User: A phenylalanine near the target's C-terminus offers its aromatic ring to a 66-residue minibinder. How does the binder meet it and the rest of the site?

The target is a DUF2283 domain-containing protein from Thermococci: MEIIIDKFKPKVTRPFKRKNEYWVKLIDEKEGEFIMKFKTPLEAEDAIYGLLDLQVYGGKVKLKVREGNVIEDLEVLELYKPSAKELVDEYFTD

The starting binder is: LSPELRALFAEYRELEGLRDRSMAVLERHPNSQMGRIAIFILALIEKNLAEASRKIEIVEEMEAAQ

Modelled complex:
Amino acid sequence: MEIIIDKFKPKVTRPFKRKNEYWVKLIDEKEGEFIMKFKTPLEAEDAIYGLLDLQVYGGKVKLKVREGNVIEDLEVLELYKPSAKELVDEYFTD
Amino acid sequence: LSPELRALFAEYRELEGLRDRSMAVLERHPNSQMGRIAIFILALIEKNLAEASRKIEIVEEMEAAQ
């Protein structure tokens, strides 16, 4: 099932072992809890690094979800990261 | 220092540089449209600094647990 969440800003847990897998929980204040599952701890850590901007800025995402809340795929459609650099470069020429 | 943390610290230092540049503009043009733009941009930079700091905290906690 594919869903679009307009303002997704999850807190992401450290990986934890469950049933010979490594799970990462994504907790959004509005949308609730989701789970990503990995075979190795390295894959789980890499996913957390890949979610770093989403955790901090928030964004619009498309989730492919199974079994109610297991994320099979997460696509960031838009990241809400305003760029101070672009504004400084545009308005303030040194 | 891990590659991830090195990149995040570089991001933070770039934001500090942008803050210094914007503060200099505000000091030179405190009562003009340029000064009002600088105030707005400084508010955004402070938000970006807090966000970059939060990213650093997350990565530090994850690496410390290893």

Model: All structures and binding effects here are computed, not measured. The binder's two helices surround that ring, target F92, with V25, M34, I37, A38 and I41. Farther along, helix 2 lies against target Y49, L52, V56 and Y57. Binder R21 and K55 form salt bridges with target D89 and D53, respectively.

User: How do you rate E51Q + V59T + A65W as a change to the binder?

Model: Highly beneficial, the predictions say, and this becomes the working design. On helix 2, Q51 still lies against target V56 and Y57 but adds hydrogen bonds to D53 and the L52 backbone. Removing a negative charge beside an aspartate plausibly helps. T59 trades packing for a hydrogen bond to target Y49, while W65 loses alanine's contact with target R14. No single substitution can take the credit.

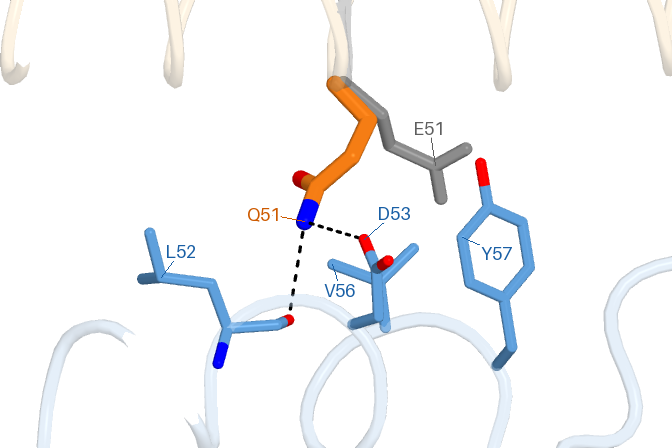
E51Q, with the old side chain gray, the new one orange, and target L52, D53, V56 and Y57 blue. Dashes in these pictures mark polar contacts in a single prediction; the description keeps to bonds found in a majority of the models.

User: Is the M34F candidate better, worse or the same as the working design?

Model: Worse, as modelled. Methionine on helix 2 rests against target F92, whereas phenylalanine only grazes Y91 and F92. A flexible chain may fit here better than a rigid ring, so M34 stays.

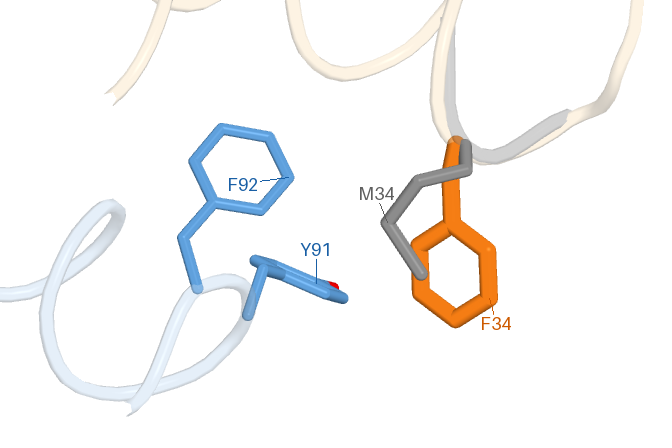
M34F beside target Y91 and F92.

User: Would L18I bind more weakly or more strongly?

Model: More weakly, by prediction. Leucine on helix 1 touches target A84, K85 and V88, but isoleucine misses A84. Branching nearer the backbone seems to suit this patch less well, and L18 stays.

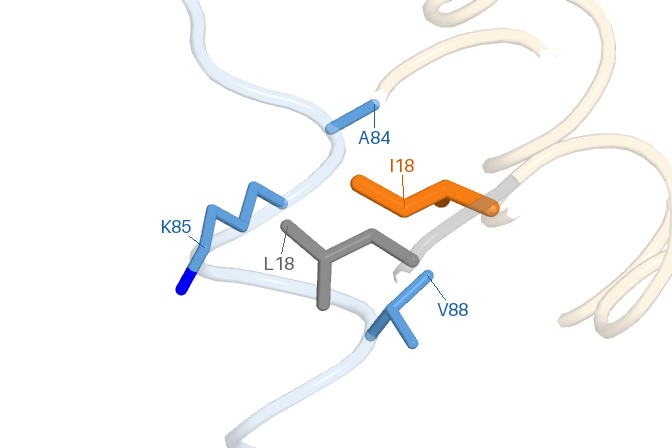
L18I with target A84, K85 and V88.

User: Does M23K + N48K + I58K hurt binding?

Model: Yes, it is predicted to hurt badly, and no reliable bound arrangement emerges. In the working design, N48 hydrogen-bonds to target Y57, I58 covers target Y49 and L52, and M23 has no lasting contact. Lysines could disrupt either helix 2 contact, but their effects can't be separated.

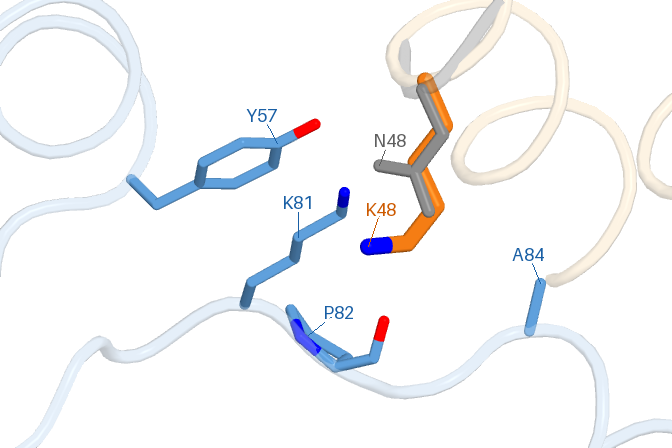
N48K overlaid on the earlier pose, near target Y57, K81, P82 and A84.

User: Does R19Y + Q51R + W65A retain less affinity?

Model: Yes, far less is expected. R51 hydrogen-bonds to the target's V56 backbone, giving up glutamine's bonds to L52 and D53. Binder position 19 stays off the interface, and A65 regains target R14. The arginine is a suspect, though this candidate doesn't isolate it.

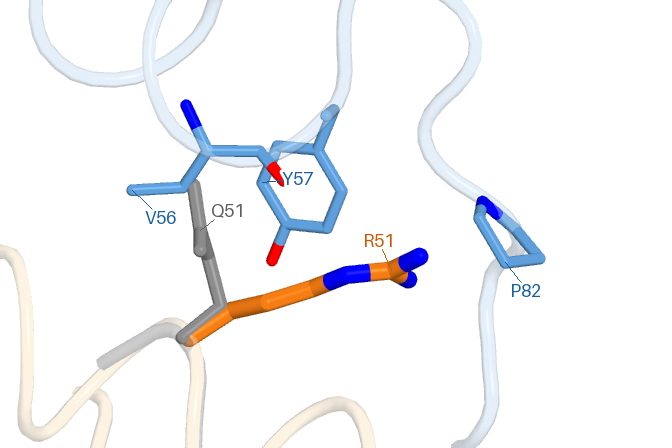
Q51R with target V56, Y57 and P82.

User: For deciding what to keep, should E4H bind worse than the working design?

Model: No, it is predicted to bind about the same, so E4 stays. Histidine, early in helix 1, replaces a hydrogen bond to target Y49 with packing against it, apparently an even trade.

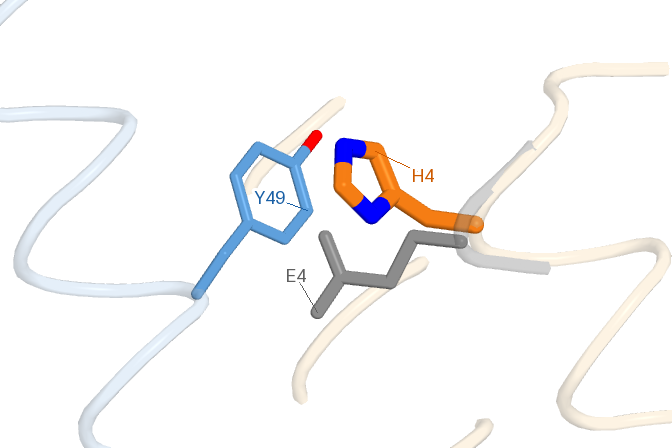
E4H beside target Y49.

User: How do you rate K55R?

Model: Very harmful, by prediction. K55 on helix 2 forms a salt bridge with target D53, and with arginine the binder has no dependable placement. The charge is unchanged, so lysine's slimmer shape may matter too.

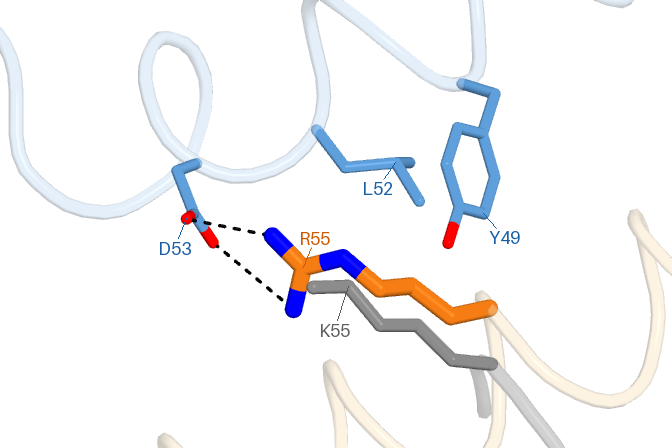
K55R near target Y49, L52 and D53.

User: Is Q51H better, worse or the same?

Model: Far worse, as computed. Histidine still touches target V56 and Y57 but loses the hydrogen bonds to D53 and the L52 backbone. Glutamine's amide can donate to both, which suggests that packing alone isn't enough here.

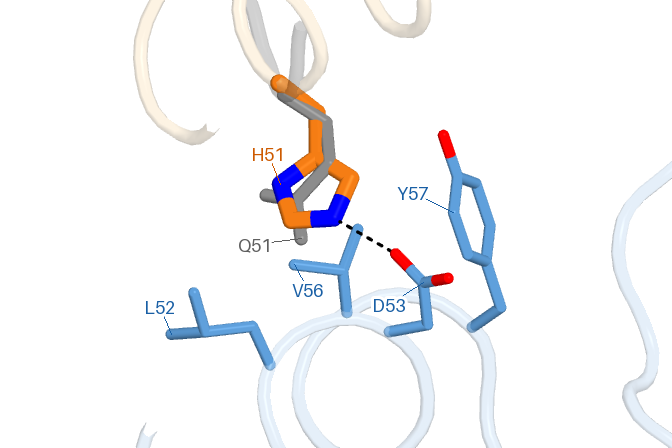
Q51H with target L52, D53, V56 and Y57.

User: Would L44I bind more weakly or more strongly?

Model: More strongly, the predictions say, and it joins the working design. This helix 2 position keeps target P82 and exchanges A84 for L87, while binder N48 gains a hydrogen bond to the P82 backbone. Isoleucine's shape may seat the helix better against that loop. The same swap scores a loss at binder position 18, so local fit seems decisive.

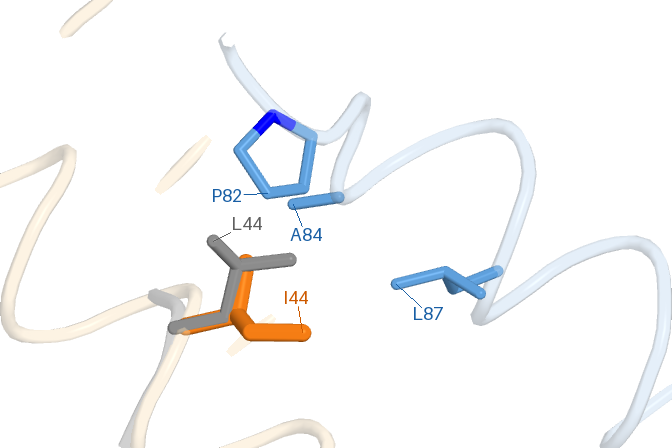
L44I among target P82, A84 and L87.

User: Does I44T hurt binding?

Model: Yes, predicted binding drops sharply. Threonine touches target A84 and L87 but leaves P82, and binder R21 loses its salt bridge to target D89. Threonine branches like isoleucine, yet is probably too small and polar for this patch.

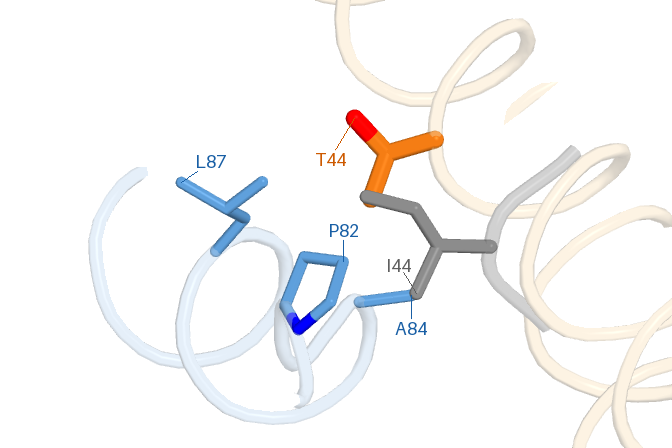
I44T among target P82, A84 and L87.

User: Does E4R + L18E + R21Y retain less affinity?

Model: Yes, much less in the predictions, and the binder shifts position. Along helix 1, R4 gains a salt bridge to target D46, but E18 keeps only target K85, losing A84 and V88. Y21 lies against target V88 and F92 without arginine's bridge to D89 or its hydrogen bond to the F92 backbone. Those losses plausibly outweigh the new charge pair.

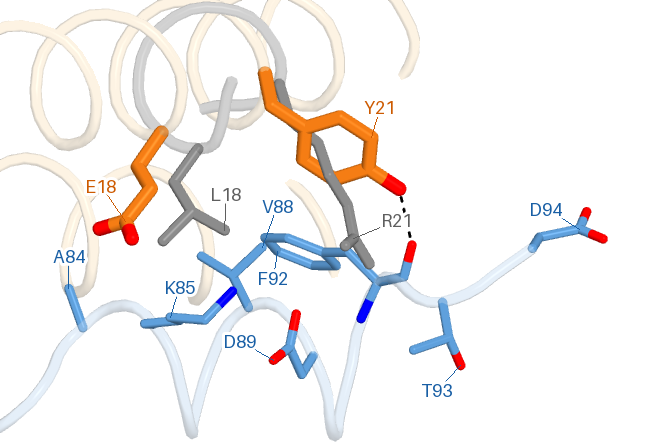
R21Y and L18E with target residues including A84, K85, V88, D89 and F92.

User: Should N48R bind worse than the working design?

Model: Yes, it is expected to be far worse, with no convincing complex. Binder N48 links target Y57 and the P82 backbone through hydrogen bonds. A long, positive side chain may not fit between them, which would also agree with the earlier candidate containing N48K.

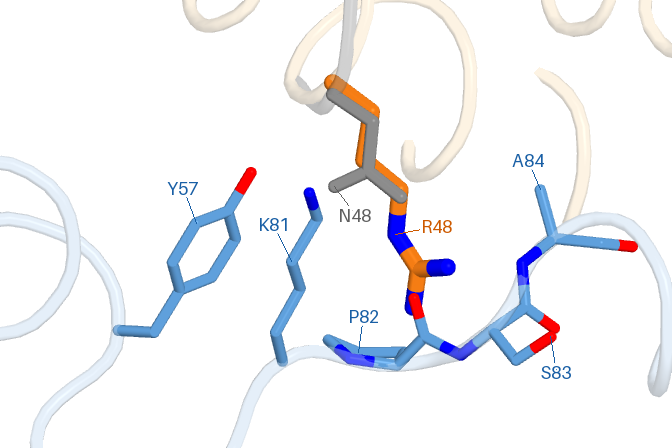
N48R overlaid on the earlier pose, near target Y57, K81, P82, S83 and A84.

User: How do you rate L15M + R54E + K55M?

Model: Very harmful, as modelled. M15 on helix 1 settles against target A84, and E54 loses arginine's faint contact with target L52. M55 lies on target Y49 and L52 but cannot form the salt bridge to D53. That loss is a plausible cause, though the other substitutions may contribute.

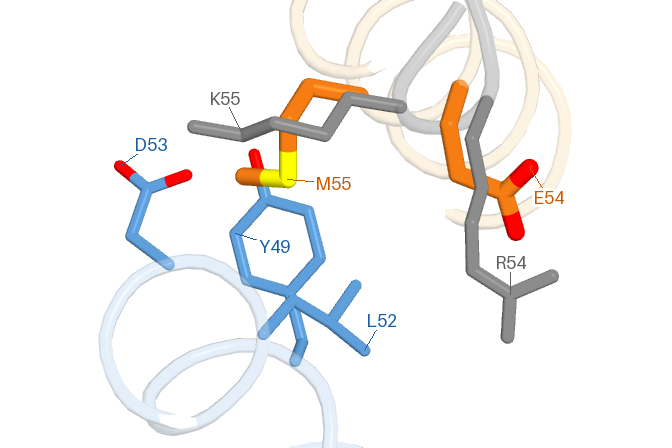
K55M and R54E near target Y49, L52 and D53.

User: Is Q51R alone better, worse or the same?

Model: Far worse, by prediction, and the binder finds no trustworthy position. Arginine is damaging here without any accompanying substitution, perhaps because it is too long to reproduce glutamine's bonds to target L52 and D53.

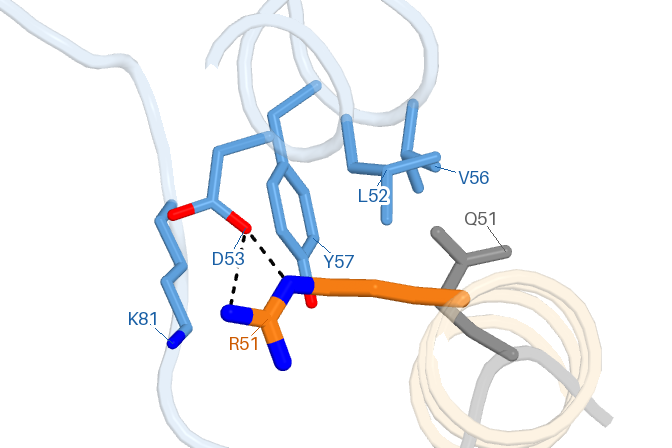
Q51R with target L52, D53, V56, Y57 and K81.

User: Would I45L + K47L + Q51N bind more weakly or more strongly?

Model: Much more weakly, the predictions say. On helix 2, L45 rests on target A84, and L47 adds target V56 to lysine's contact with Y57. N51 keeps the bond to target D53 but loses the L52 backbone, V56 and Y57. Asparagine is one carbon shorter than glutamine and may lack the reach, though its effect isn't isolated.

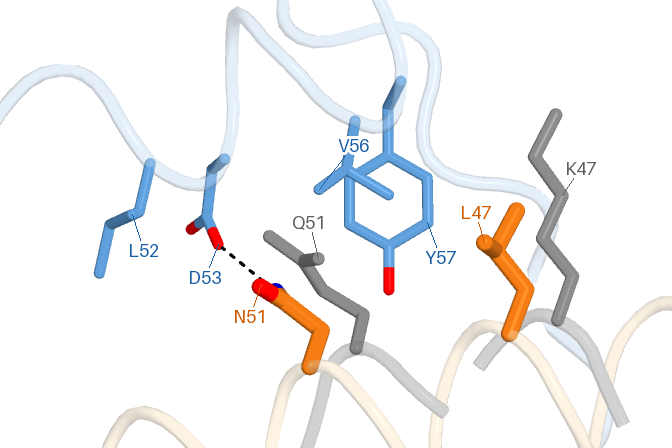
Q51N and K47L with target L52, D53, V56 and Y57.

User: Does N48V hurt binding?

Model: Yes, severely, as computed. Valine touches target P82, but its side chain cannot hydrogen-bond to that backbone or to Y57. Together with the lysine and arginine candidates, this suggests the position needs to be both compact and polar.

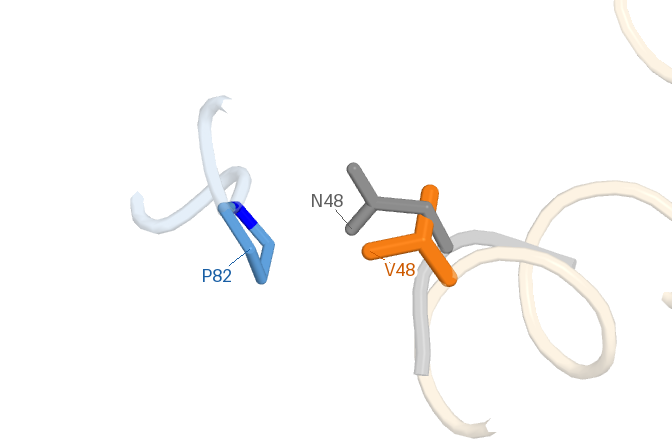
N48V beside target P82.

User: Does R19Y + R54Q + K55Y retain less affinity?

Model: Yes, far less is predicted, with no reliable complex to inspect. In the working design, R19 makes no steady contact and R54 only brushes target L52. Losing the bridge from binder K55 to target D53 is therefore the likeliest explanation.

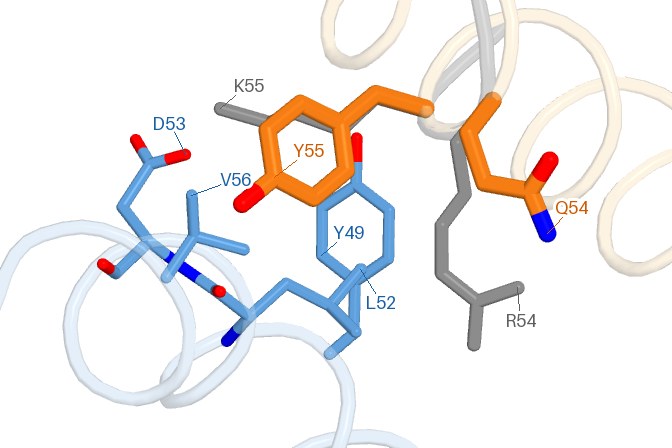
K55Y and R54Q overlaid on the earlier pose, near target Y49, L52, D53 and V56.

User: Should I37L bind worse than the working design?

Model: No, about the same is expected, so I37 stays. Either side chain on helix 2 lies against target Y91 and F92, suggesting some freedom in hydrophobic shape here.

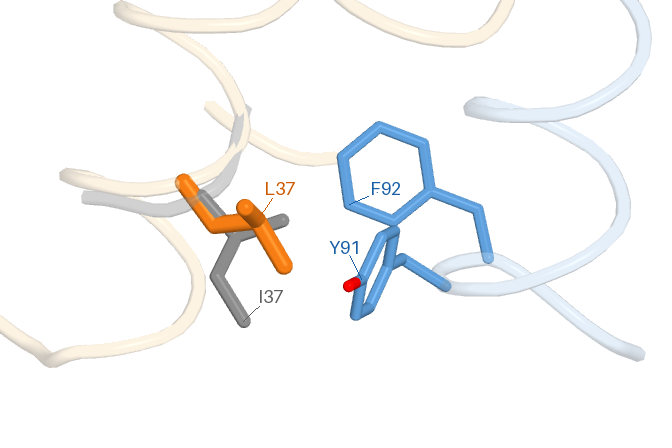
I37L against target Y91 and F92.

User: How do you rate I37M + A38D + Q51N?

Model: Very harmful, by prediction. M37 keeps target Y91 but loses F92, while D38 puts a negative charge against that nonpolar ring. N51 touches target V56 and Y57 without glutamine's hydrogen bonds. Any of these could contribute.

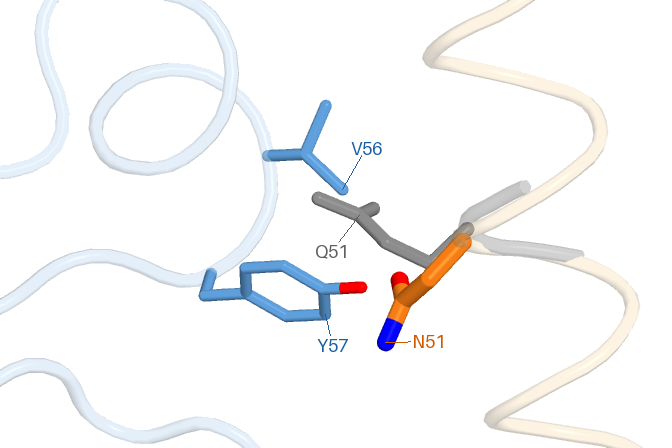
Q51N beside target V56 and Y57.

User: Which design comes out best overall?

Model: The one carrying L44I + E51Q + V59T + A65W, which is predicted to bind far better than the start, with a confidently modelled interface.

Its sequence is: LSPELRALFAEYRELEGLRDRSMAVLERHPNSQMGRIAIFILAIIEKNLAQASRKIEITEEMEAWQ

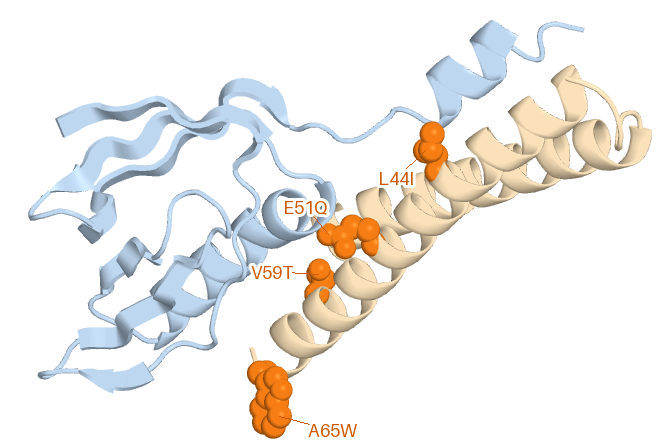
The whole final complex, with the target pale blue, the binder pale orange, and side chains that differ from the start as orange spheres.

User: What does this target want from a binder?

Model: The predictions favor precisely sized polar side chains on helix 2. Binder N48 links target Y57 to the P82 backbone, binder Q51 bonds to target D53 and the L52 backbone, and binder K55 pairs with the same aspartate. Every candidate that replaces one of these is predicted to be far worse, even when the charge or the amide is preserved.

They also favor well-fitted hydrophobic side chains: isoleucine at binder position 44 against target P82 and L87, leucine at 18 against target A84, K85 and V88, and methionine at 34 against target F92. Binder V25, I37, A38 and I41 complete the cover around that ring, with binder R21 bridging to target D89. At the other end, binder I58, T59 and M62 meet target Y49, though their individual worth is untested.

Binder position 4 tolerates histidine, and position 37 tolerates leucine. The predictions argue against arginine at 48, 51 or 55, trading hydrogen bonds for packing at 48 or 51, threonine at 44, isoleucine at 18 and phenylalanine at 34.